Interviewer: The target is a BON domain-containing protein from Acidimicrobiales: MRYEIHVDERIGASSSEWFDGMHITSGSEGTTIAGDVADQSALHGLLDRVRDFGLTVVSVTRVDPDPKERS

The starting nanobody, numbered sequentially like the target, is: QVQLVESGGGVVQAGGSLRLSCAASGSTSSITTMAWYRQAPGNVRRLVAAIKTDTGSTNYEDSVRGRFTISRDNAENTVSLQMNSLKPEDTAIYYCNVVYRDPRRRRSDNSWGQGTQVTVSS

In silico complex, binder last:
């Protein structure tokens, strides 16, 4: 399942190596950390890493799975 | 609980250098990450540099890579930021941050310094 985590702080794209290579998009409103998360245990580990940076979580959103029946 | 005391900010001309220091006290043996952030007026707080206490692994914001160096001293529980080749764009309030494991709560928590002003004049 894919997740998007939004945090208040801005971090650079090179920080992806500290977040299991997840995609990092930063702007004036903060940072989105996005990527594939295998299971619930992996999600908790990702949130622990976000806390390890001292980041302020705004939201955690699960992105819908790739729809087979739609293009 | 971890308390932070920052020092080393000030006014410097472009091309100059400053060294920021942040001394941590309290339950410092549980610190896992030490970091510097900065915030310019009208902007969100932004990571400058971070160092993990267990591995010594460092991470830098792209605009400071090669100019700034984060380092720590376990014996003094101090994190420092050496800032070289300073530019006016580096002008901001710099905040020390530490992340620590609170054994009473069994979760990570963090502490922020009060901030120290760095002003780079052209």
């Amino acid at each position: 399942m894919r997740y998007e985590i939004h945090v208040d702080e801005r971090i650079g794209a090179s920080s992806s190596e500290w977040f299991d290579g997840m995609h990092i998009t930063s702007g004036s409103e903060g940072t989105t950390i996005a990527g594939d998360v295998a299971d619930q245990s992996a999600l908790h580990g990702l949130l622990d890493r976000v806390r390890d940076f001292g980041l302020t979580v705004v939201s955690v959103t699960r992105v819908d799975p790739d729809p087979k029946e739609r293009s | 609980q971890v308390q932070l005391v920052e020092s080393g900010g000030g006014v410097v001309q472009a091309g100059g250098s400053l060294r920021l220091s942040c001394a941590a006290s309290g339950s410092t043996s549980s610190i896992t990450t030490m970091a510097w952030y900065r915030q310019a007026p009208g902007n969100v707080r932004r990571l400058v540099a971070a160092i993990k206490t267990d591995t010594g692994s460092t991470n830098y914001e792209d605009s400071v890579r090669g100019r700034f160096t984060i380092s720590r001293d376990n014996a003094e529980n101090t994190v420092s930021l050496q800032m070289n080749s300073l530019k006016p764009e580096d002008t901001a309030i710099y905040y020390c941050n530490v992340v620590y494991r609170d054994p009473r709560r069994r979760r990570s928590d963090n502490s922020w310094g009060q901030g120290t002003q760095v002003t780079v004049s052209s």

Designer: All structures and binding effects here are model predictions, and experiments might show something different.

Interviewer: What happens with Lys52 to Arg and Ser57 to Lys, in the binder's CDR2?

Designer: The pair is predicted to weaken binding. Neither this design nor the start has a reliable position on the target, so contacts cannot explain why.

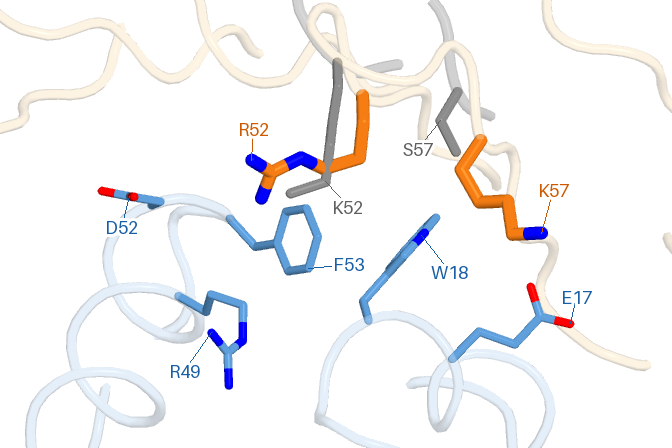
Lys52 to Arg and Ser57 to Lys with target Glu17 and Trp18, showing old side chains in gray, new ones in orange and target residues in blue. Each close-up shows one of several predicted models, with close polar atoms joined by dashes; only those that persist from model to model count as bonds in the text.

Interviewer: And Lys52 to Tyr and Asn59 to Thr in CDR2, with Ser108 to Gly in CDR3?

Designer: This design is predicted to bind more weakly than the start. It trades a positive charge for an aromatic ring and may loosen CDR3, but its placement is too uncertain to suggest a cause.

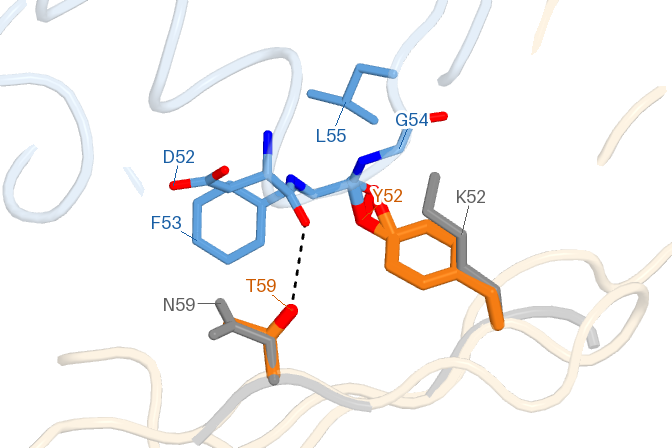
Asn59 to Thr and Lys52 to Tyr, with target Asp52 and Phe53.

Interviewer: What about Lys52 to Arg with Ser57 to Asp?

Designer: Weaker binding is predicted, so the start stays. Alongside Arg52, neither charge at binder position 57 yields a well-defined complex.

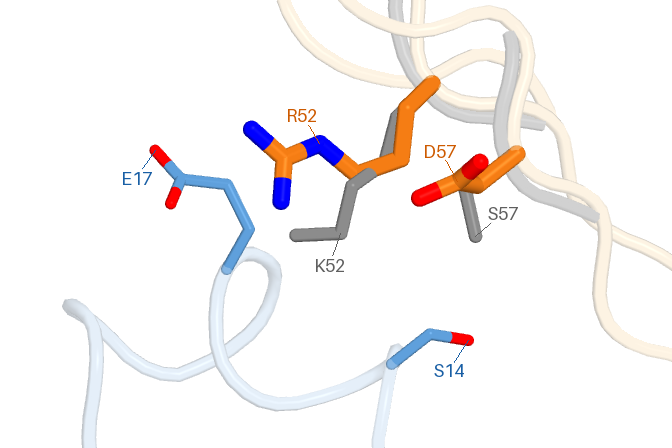
Lys52 to Arg and Ser57 to Asp, with target Ser14 and Glu17.

Interviewer: How about Thr32 to Lys in CDR1, Ser57 to Lys, and Val99 to Ala in CDR3?

Designer: These are predicted to strengthen binding, giving the best design so far. A credible complex appears: Lys32 and Ala99 rest against target Asp52, and Lys57 forms a salt bridge with target Glu17. Added positive charge plausibly suits these acidic helix residues, and the small alanine may allow a closer approach, though no replacement can be credited alone.

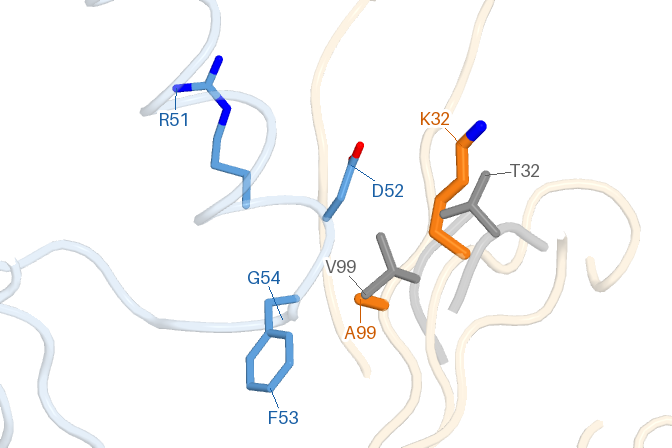
Val99 to Ala and Thr32 to Lys, with target Asp52 and Phe53.

Interviewer: From there, what do Lys52 to Asp, Asn97 to Thr and Ala99 to Trp do?

Designer: They are predicted to weaken binding greatly, and the binder loses its defined position. Its Lys52 had leaned on target Trp18, Asn97 in CDR3 had grazed target Gly54, and Ala99 had met target Asp52. Tryptophan may be too bulky there, but the other replacements could matter as much.

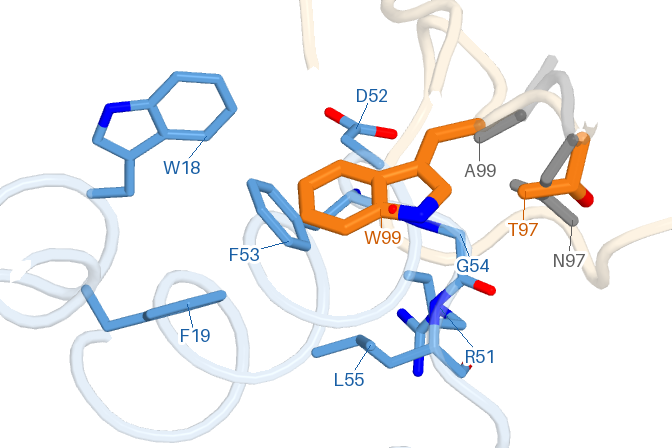
Ala99 to Trp and Asn97 to Thr, with target Asp52, Phe53 and Gly54.

Interviewer: What of Lys57 to Asn, Asn59 to Gln and Ser108 to Gly?

Designer: Predicted binding is essentially unchanged, and they are not kept. Asn57 gives up the salt bridge and only brushes target Trp18. Gln59 stays against that ring while the hydrogen bond moves from target Ser15 to Ser14. Gly108 loses serine's contact with target Arg51 and hydrogen bond to target Asp52. These losses may be cheap, or offset by glutamine.

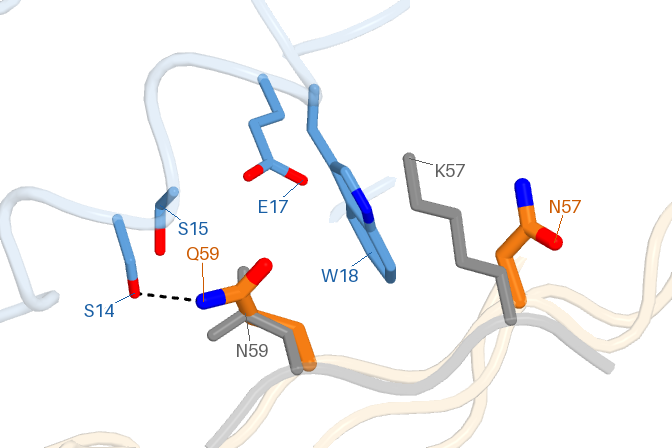
Asn59 to Gln and Lys57 to Asn, with target Ser14, Ser15, Glu17 and Trp18.

Interviewer: And Lys52 to Arg, Lys57 to Ala and, in CDR3, Arg101 to Tyr?

Designer: That design is predicted to bind more weakly, with no dependable placement. It removes the salt bridges from Lys57 to target Glu17 and from Arg101 to target Asp48 and Asp52. Losing both positive charges at once may be the cost.

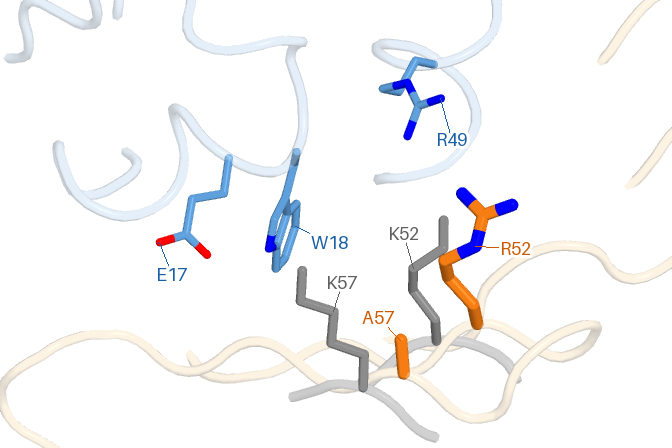
Lys52 to Arg and Lys57 to Ala, with target Glu17 and Trp18.

Interviewer: What does Asn97 to Thr do together with Ser108 to Gly?

Designer: Much weaker binding is predicted, and the complex becomes uncertain. Gly108 is tolerated in an earlier combination, so suspicion falls on Thr97. The light touch of Asn97 on target Gly54 hardly explains so large an effect; perhaps branched threonine disturbs the base of CDR3.

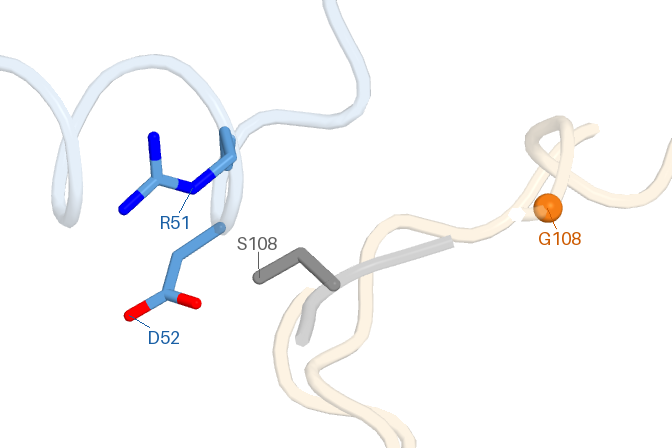
Ser108 to Gly, with target Arg51 and Asp52.

Interviewer: How do Ala99 to Gln and Asn110 to Pro fare in CDR3?

Designer: They are predicted to weaken binding and leave the docking unresolved. Proline cannot donate the hydrogen bond that Asn110 makes to the backbone of target Gly54, and glutamine may crowd target Asp52.

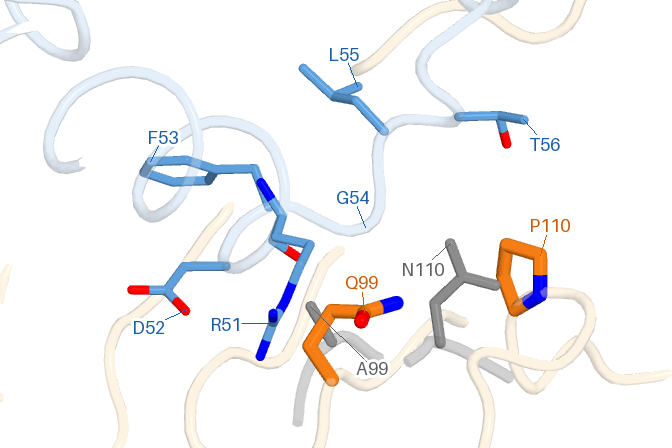
Ala99 to Gln and Asn110 to Pro, with target Asp52 and Gly54.

Interviewer: What about Asn59 to Leu and Ser108 to Thr?

Designer: This design is predicted to bind more weakly and has no clear bound position. Leucine cannot reproduce asparagine's hydrogen bond to target Ser15. Threonine keeps a hydroxyl, but its extra methyl may fit poorly beside target Arg51 and Asp52.

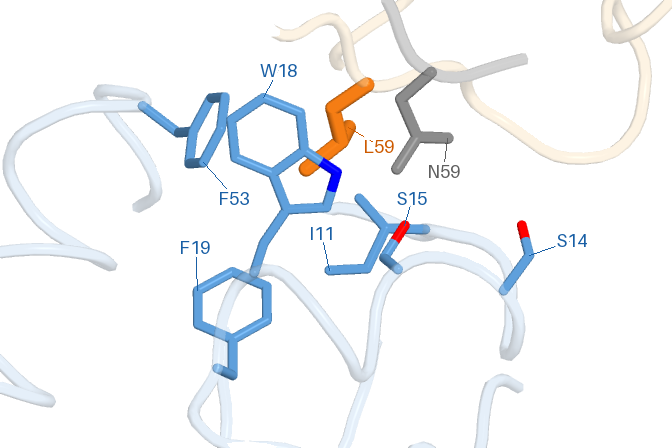
Asn59 to Leu, with target Ser14, Ser15 and Trp18.

Interviewer: And Lys32 to Tyr, Ser108 to Arg and Asn110 to Lys?

Designer: Together they are predicted to weaken binding, with no trustworthy complex. Long positive side chains displace the small polar ones bonded to target Asp52 and Gly54, and might repel target Arg51. Tyrosine also removes a positive charge beside target Asp52.

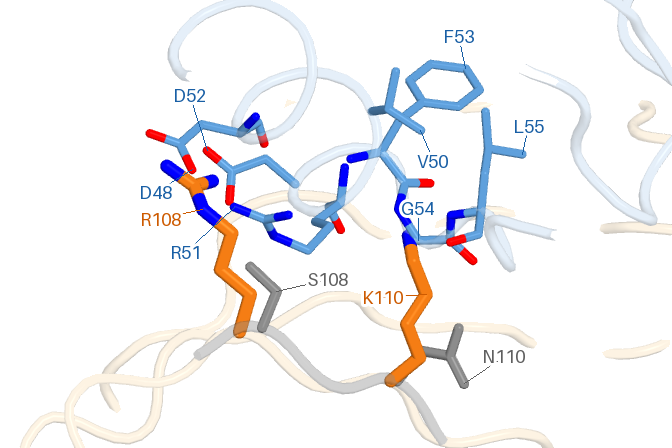
Asn110 to Lys and Ser108 to Arg, with target Arg51, Asp52 and Gly54.

Interviewer: What follows from Asn59 to His and, in CDR3, Tyr100 to Trp?

Designer: The result is predicted to bind more tightly and becomes the best design so far. His59 keeps the hydrogen bond to target Ser15, adds one to Trp18, and also reaches target Ser14 and Phe53. Binder Lys57 gains contact with Trp18 as Ala50 loses it, and binder Glu61 meets target Ile11 and the Gly12 backbone. The histidine ring seems to fill this site better, but Trp100, despite making no lasting contact, could help indirectly.

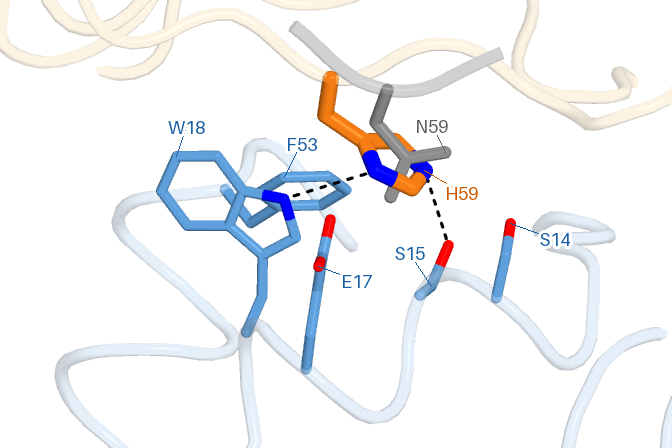
Asn59 to His, with target Ser14, Ser15, Trp18 and Phe53.

Interviewer: On that background, what about Thr33 to Phe in CDR1, Ala99 to Ile and Asn110 to Leu?

Designer: These are predicted to weaken binding sharply, leaving no reliable fit. Thr33 and Asn110 had hydrogen-bonded to the target backbone at Asp52 and Gly54, respectively. Hydrophobic side chains cannot do that, and all three replacements add bulk where space is probably tight.

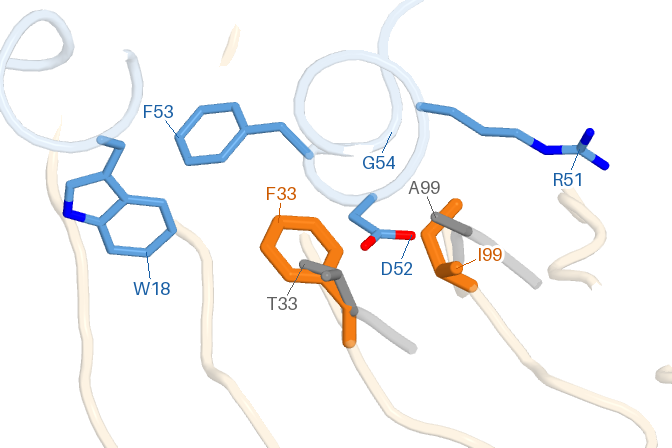
Thr33 to Phe and Ala99 to Ile, with target Asp52, Phe53 and Gly54.

Interviewer: And Thr53 to Val in CDR2, His59 to Gln and Arg101 to Tyr?

Designer: This design is predicted to bind far more tightly, and all three carry forward. Gln59 hydrogen-bonds to target Ser14 and Trp18 and lies against the ring. Neither Val53 nor Tyr101 holds a contact, so the salt bridge from Arg101 to target Asp52 appears dispensable here. Elsewhere, binder Asn97 bonds to the target Gly54 backbone, Val44 meets target Ser28 and Arg107 meets target Arg51, while binder Ala50 and Glu61 lose contacts. The binder may be settling differently, but the contacts do not reveal which replacement is responsible.

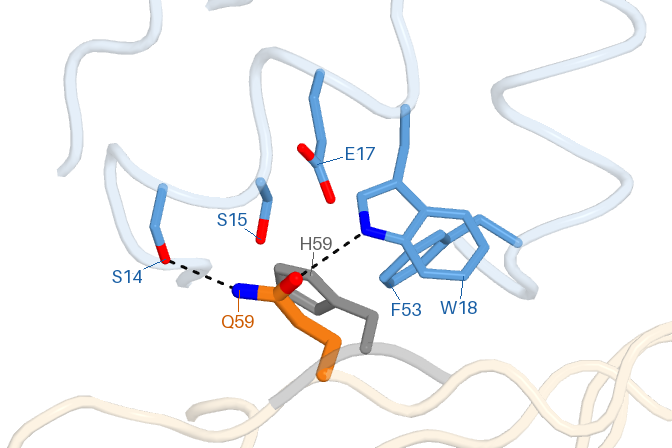
His59 to Gln, with target Ser14, Ser15 and Trp18.

Interviewer: What happens with Lys52 to Arg and Thr55 to Asp in CDR2, plus Asp102 to Asn in CDR3?

Designer: They are predicted to strengthen binding, making this the best design so far. Arg52 lies against target Trp18 as lysine did, and binder Gln59 gains contact with target Ser15. Positions 55 and 102 make no persistent contact before or after. Arginine's flat, charged end may suit the ring, but it also appears in earlier designs predicted to bind more weakly, so any benefit may depend on context.

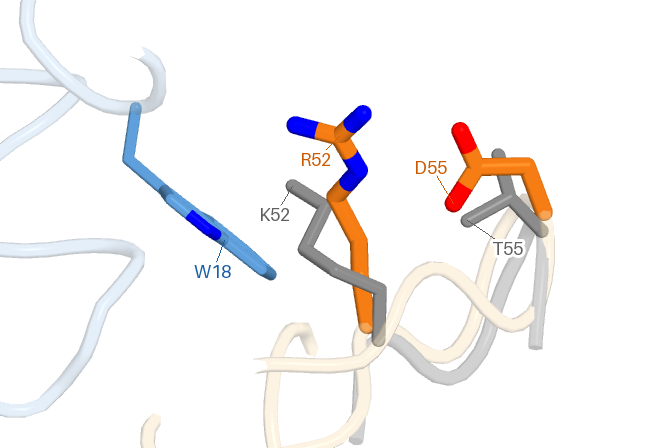
Lys52 to Arg and Thr55 to Asp, with target Trp18.

Interviewer: How about Arg107 to Gly and Ser108 to Leu, in CDR3?

Designer: The pair is predicted to weaken binding greatly, and the placement becomes unclear. Glycine removes a like charge near target Arg51, but also the packing against it. Leucine loses the hydrogen bond to target Asp52 and may be too large.

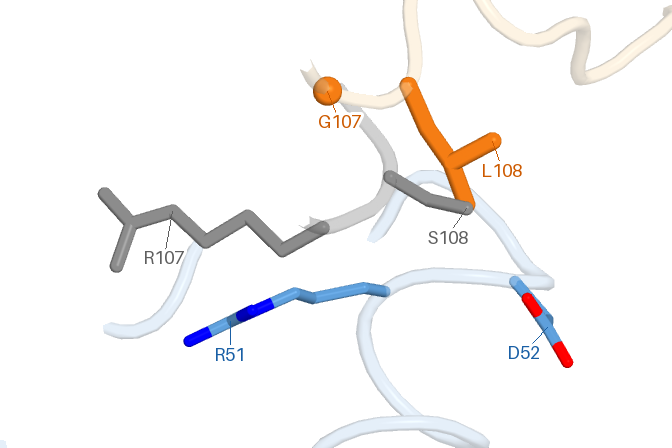
Ser108 to Leu and Arg107 to Gly, with target Arg51 and Asp52.

Interviewer: And Thr33 to Ser, Arg107 to Pro and Ser108 to Tyr?

Designer: Far weaker binding is predicted, without a settled complex. Serine keeps a hydroxyl but lacks the methyl that may help Thr33 sit against target Phe53. Proline could reshape CDR3, and tyrosine could crowd target Arg51 and Asp52.

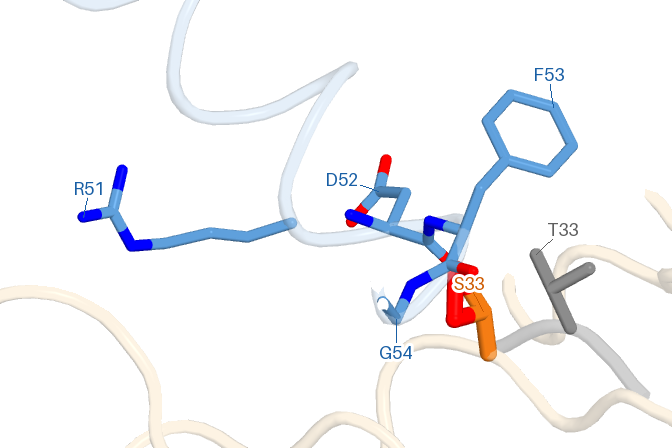
Thr33 to Ser, with target Asp52 and Phe53.

Interviewer: What do Lys57 to Leu, Arg107 to Ile and Ser108 to Leu give?

Designer: That design is predicted to bind much more weakly and cannot be placed reliably. These hydrophobic side chains supply neither the salt bridge to target Glu17 nor the hydrogen bond to target Asp52, and probably suit such charged surroundings poorly.

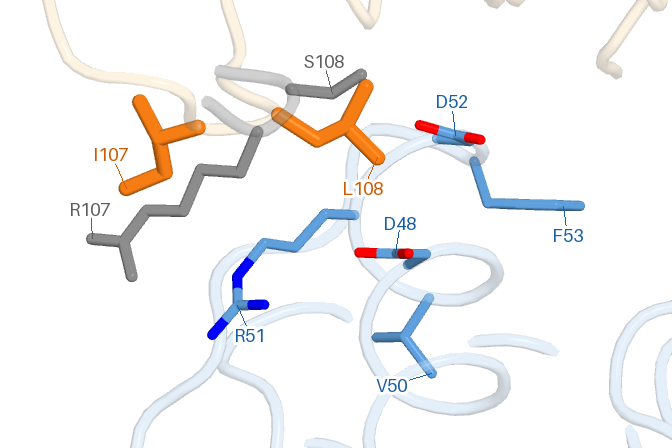
Ser108 to Leu and Arg107 to Ile, with target Arg51 and Asp52.

Interviewer: What about Thr33 to Asn, Arg52 to Met and Lys57 to Val?

Designer: They are predicted to weaken binding greatly, although the binder still docks. Asn33 touches target Phe53 but loses the backbone bond to target Asp52. Met52 meets Phe53 instead of target Trp18, and Val57 lets go of target Glu17 and Trp18. Binder Gln59 and Asn97 also lose hydrogen bonds. A new salt bridge from Lys32 to target Asp52 apparently cannot compensate.

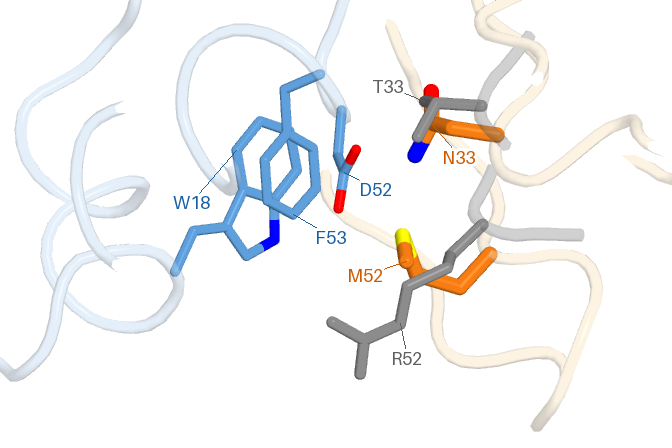
Thr33 to Asn and Arg52 to Met, with target Trp18, Asp52 and Phe53.

Interviewer: Which design is best overall?

Designer: The one carrying Lys32, Arg52, Val53, Asp55, Lys57, Gln59, Ala99, Trp100, Tyr101 and Asn102. It is predicted to bind far more tightly than the start, with a well-defined interface: QVQLVESGGGVVQAGGSLRLSCAASGSTSSIKTMAWYRQAPGNVRRLVAAIRVDDGKTQYEDSVRGRFTISRDNAENTVSLQMNSLKPEDTAIYYCNVAWYNPRRRRSDNSWGQGTQVTVSS

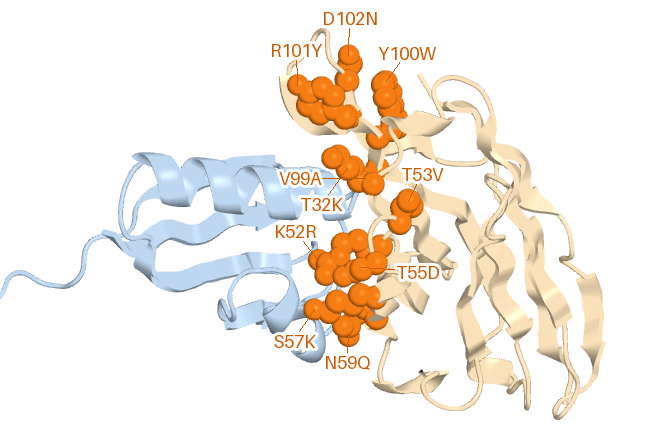
The whole final complex, with the target pale blue, the binder pale orange and side chains that differ from the start as orange spheres.

Interviewer: So what does this target want from a binder?

Designer: At the target helix bearing Ser14, Glu17 and Trp18, the predictions favor side chains that combine packing with polarity: binder Arg52 against the ring, Lys57 beside the glutamate, and a hydrogen-bonding glutamine or histidine at 59.

Around target Arg51 to Gly54, they favor a small alanine at binder position 99, lysine at 32, and compact hydrogen-bonding residues in Thr33, Asn97, Ser108 and Asn110, with Arg107 resting on Arg51. The unchanged framework also takes part: Tyr37 and Trp112 meet target Glu9, and the backbones of Arg45 and Leu47 bond to that of target Arg10.

The predictions disfavor bulk at binder positions 33, 99 and 108, threonine at 97, proline at 107 or 110, and hydrophobic replacements for the polar contacts. Because the replacements come in groups, each of these preferences remains an inference.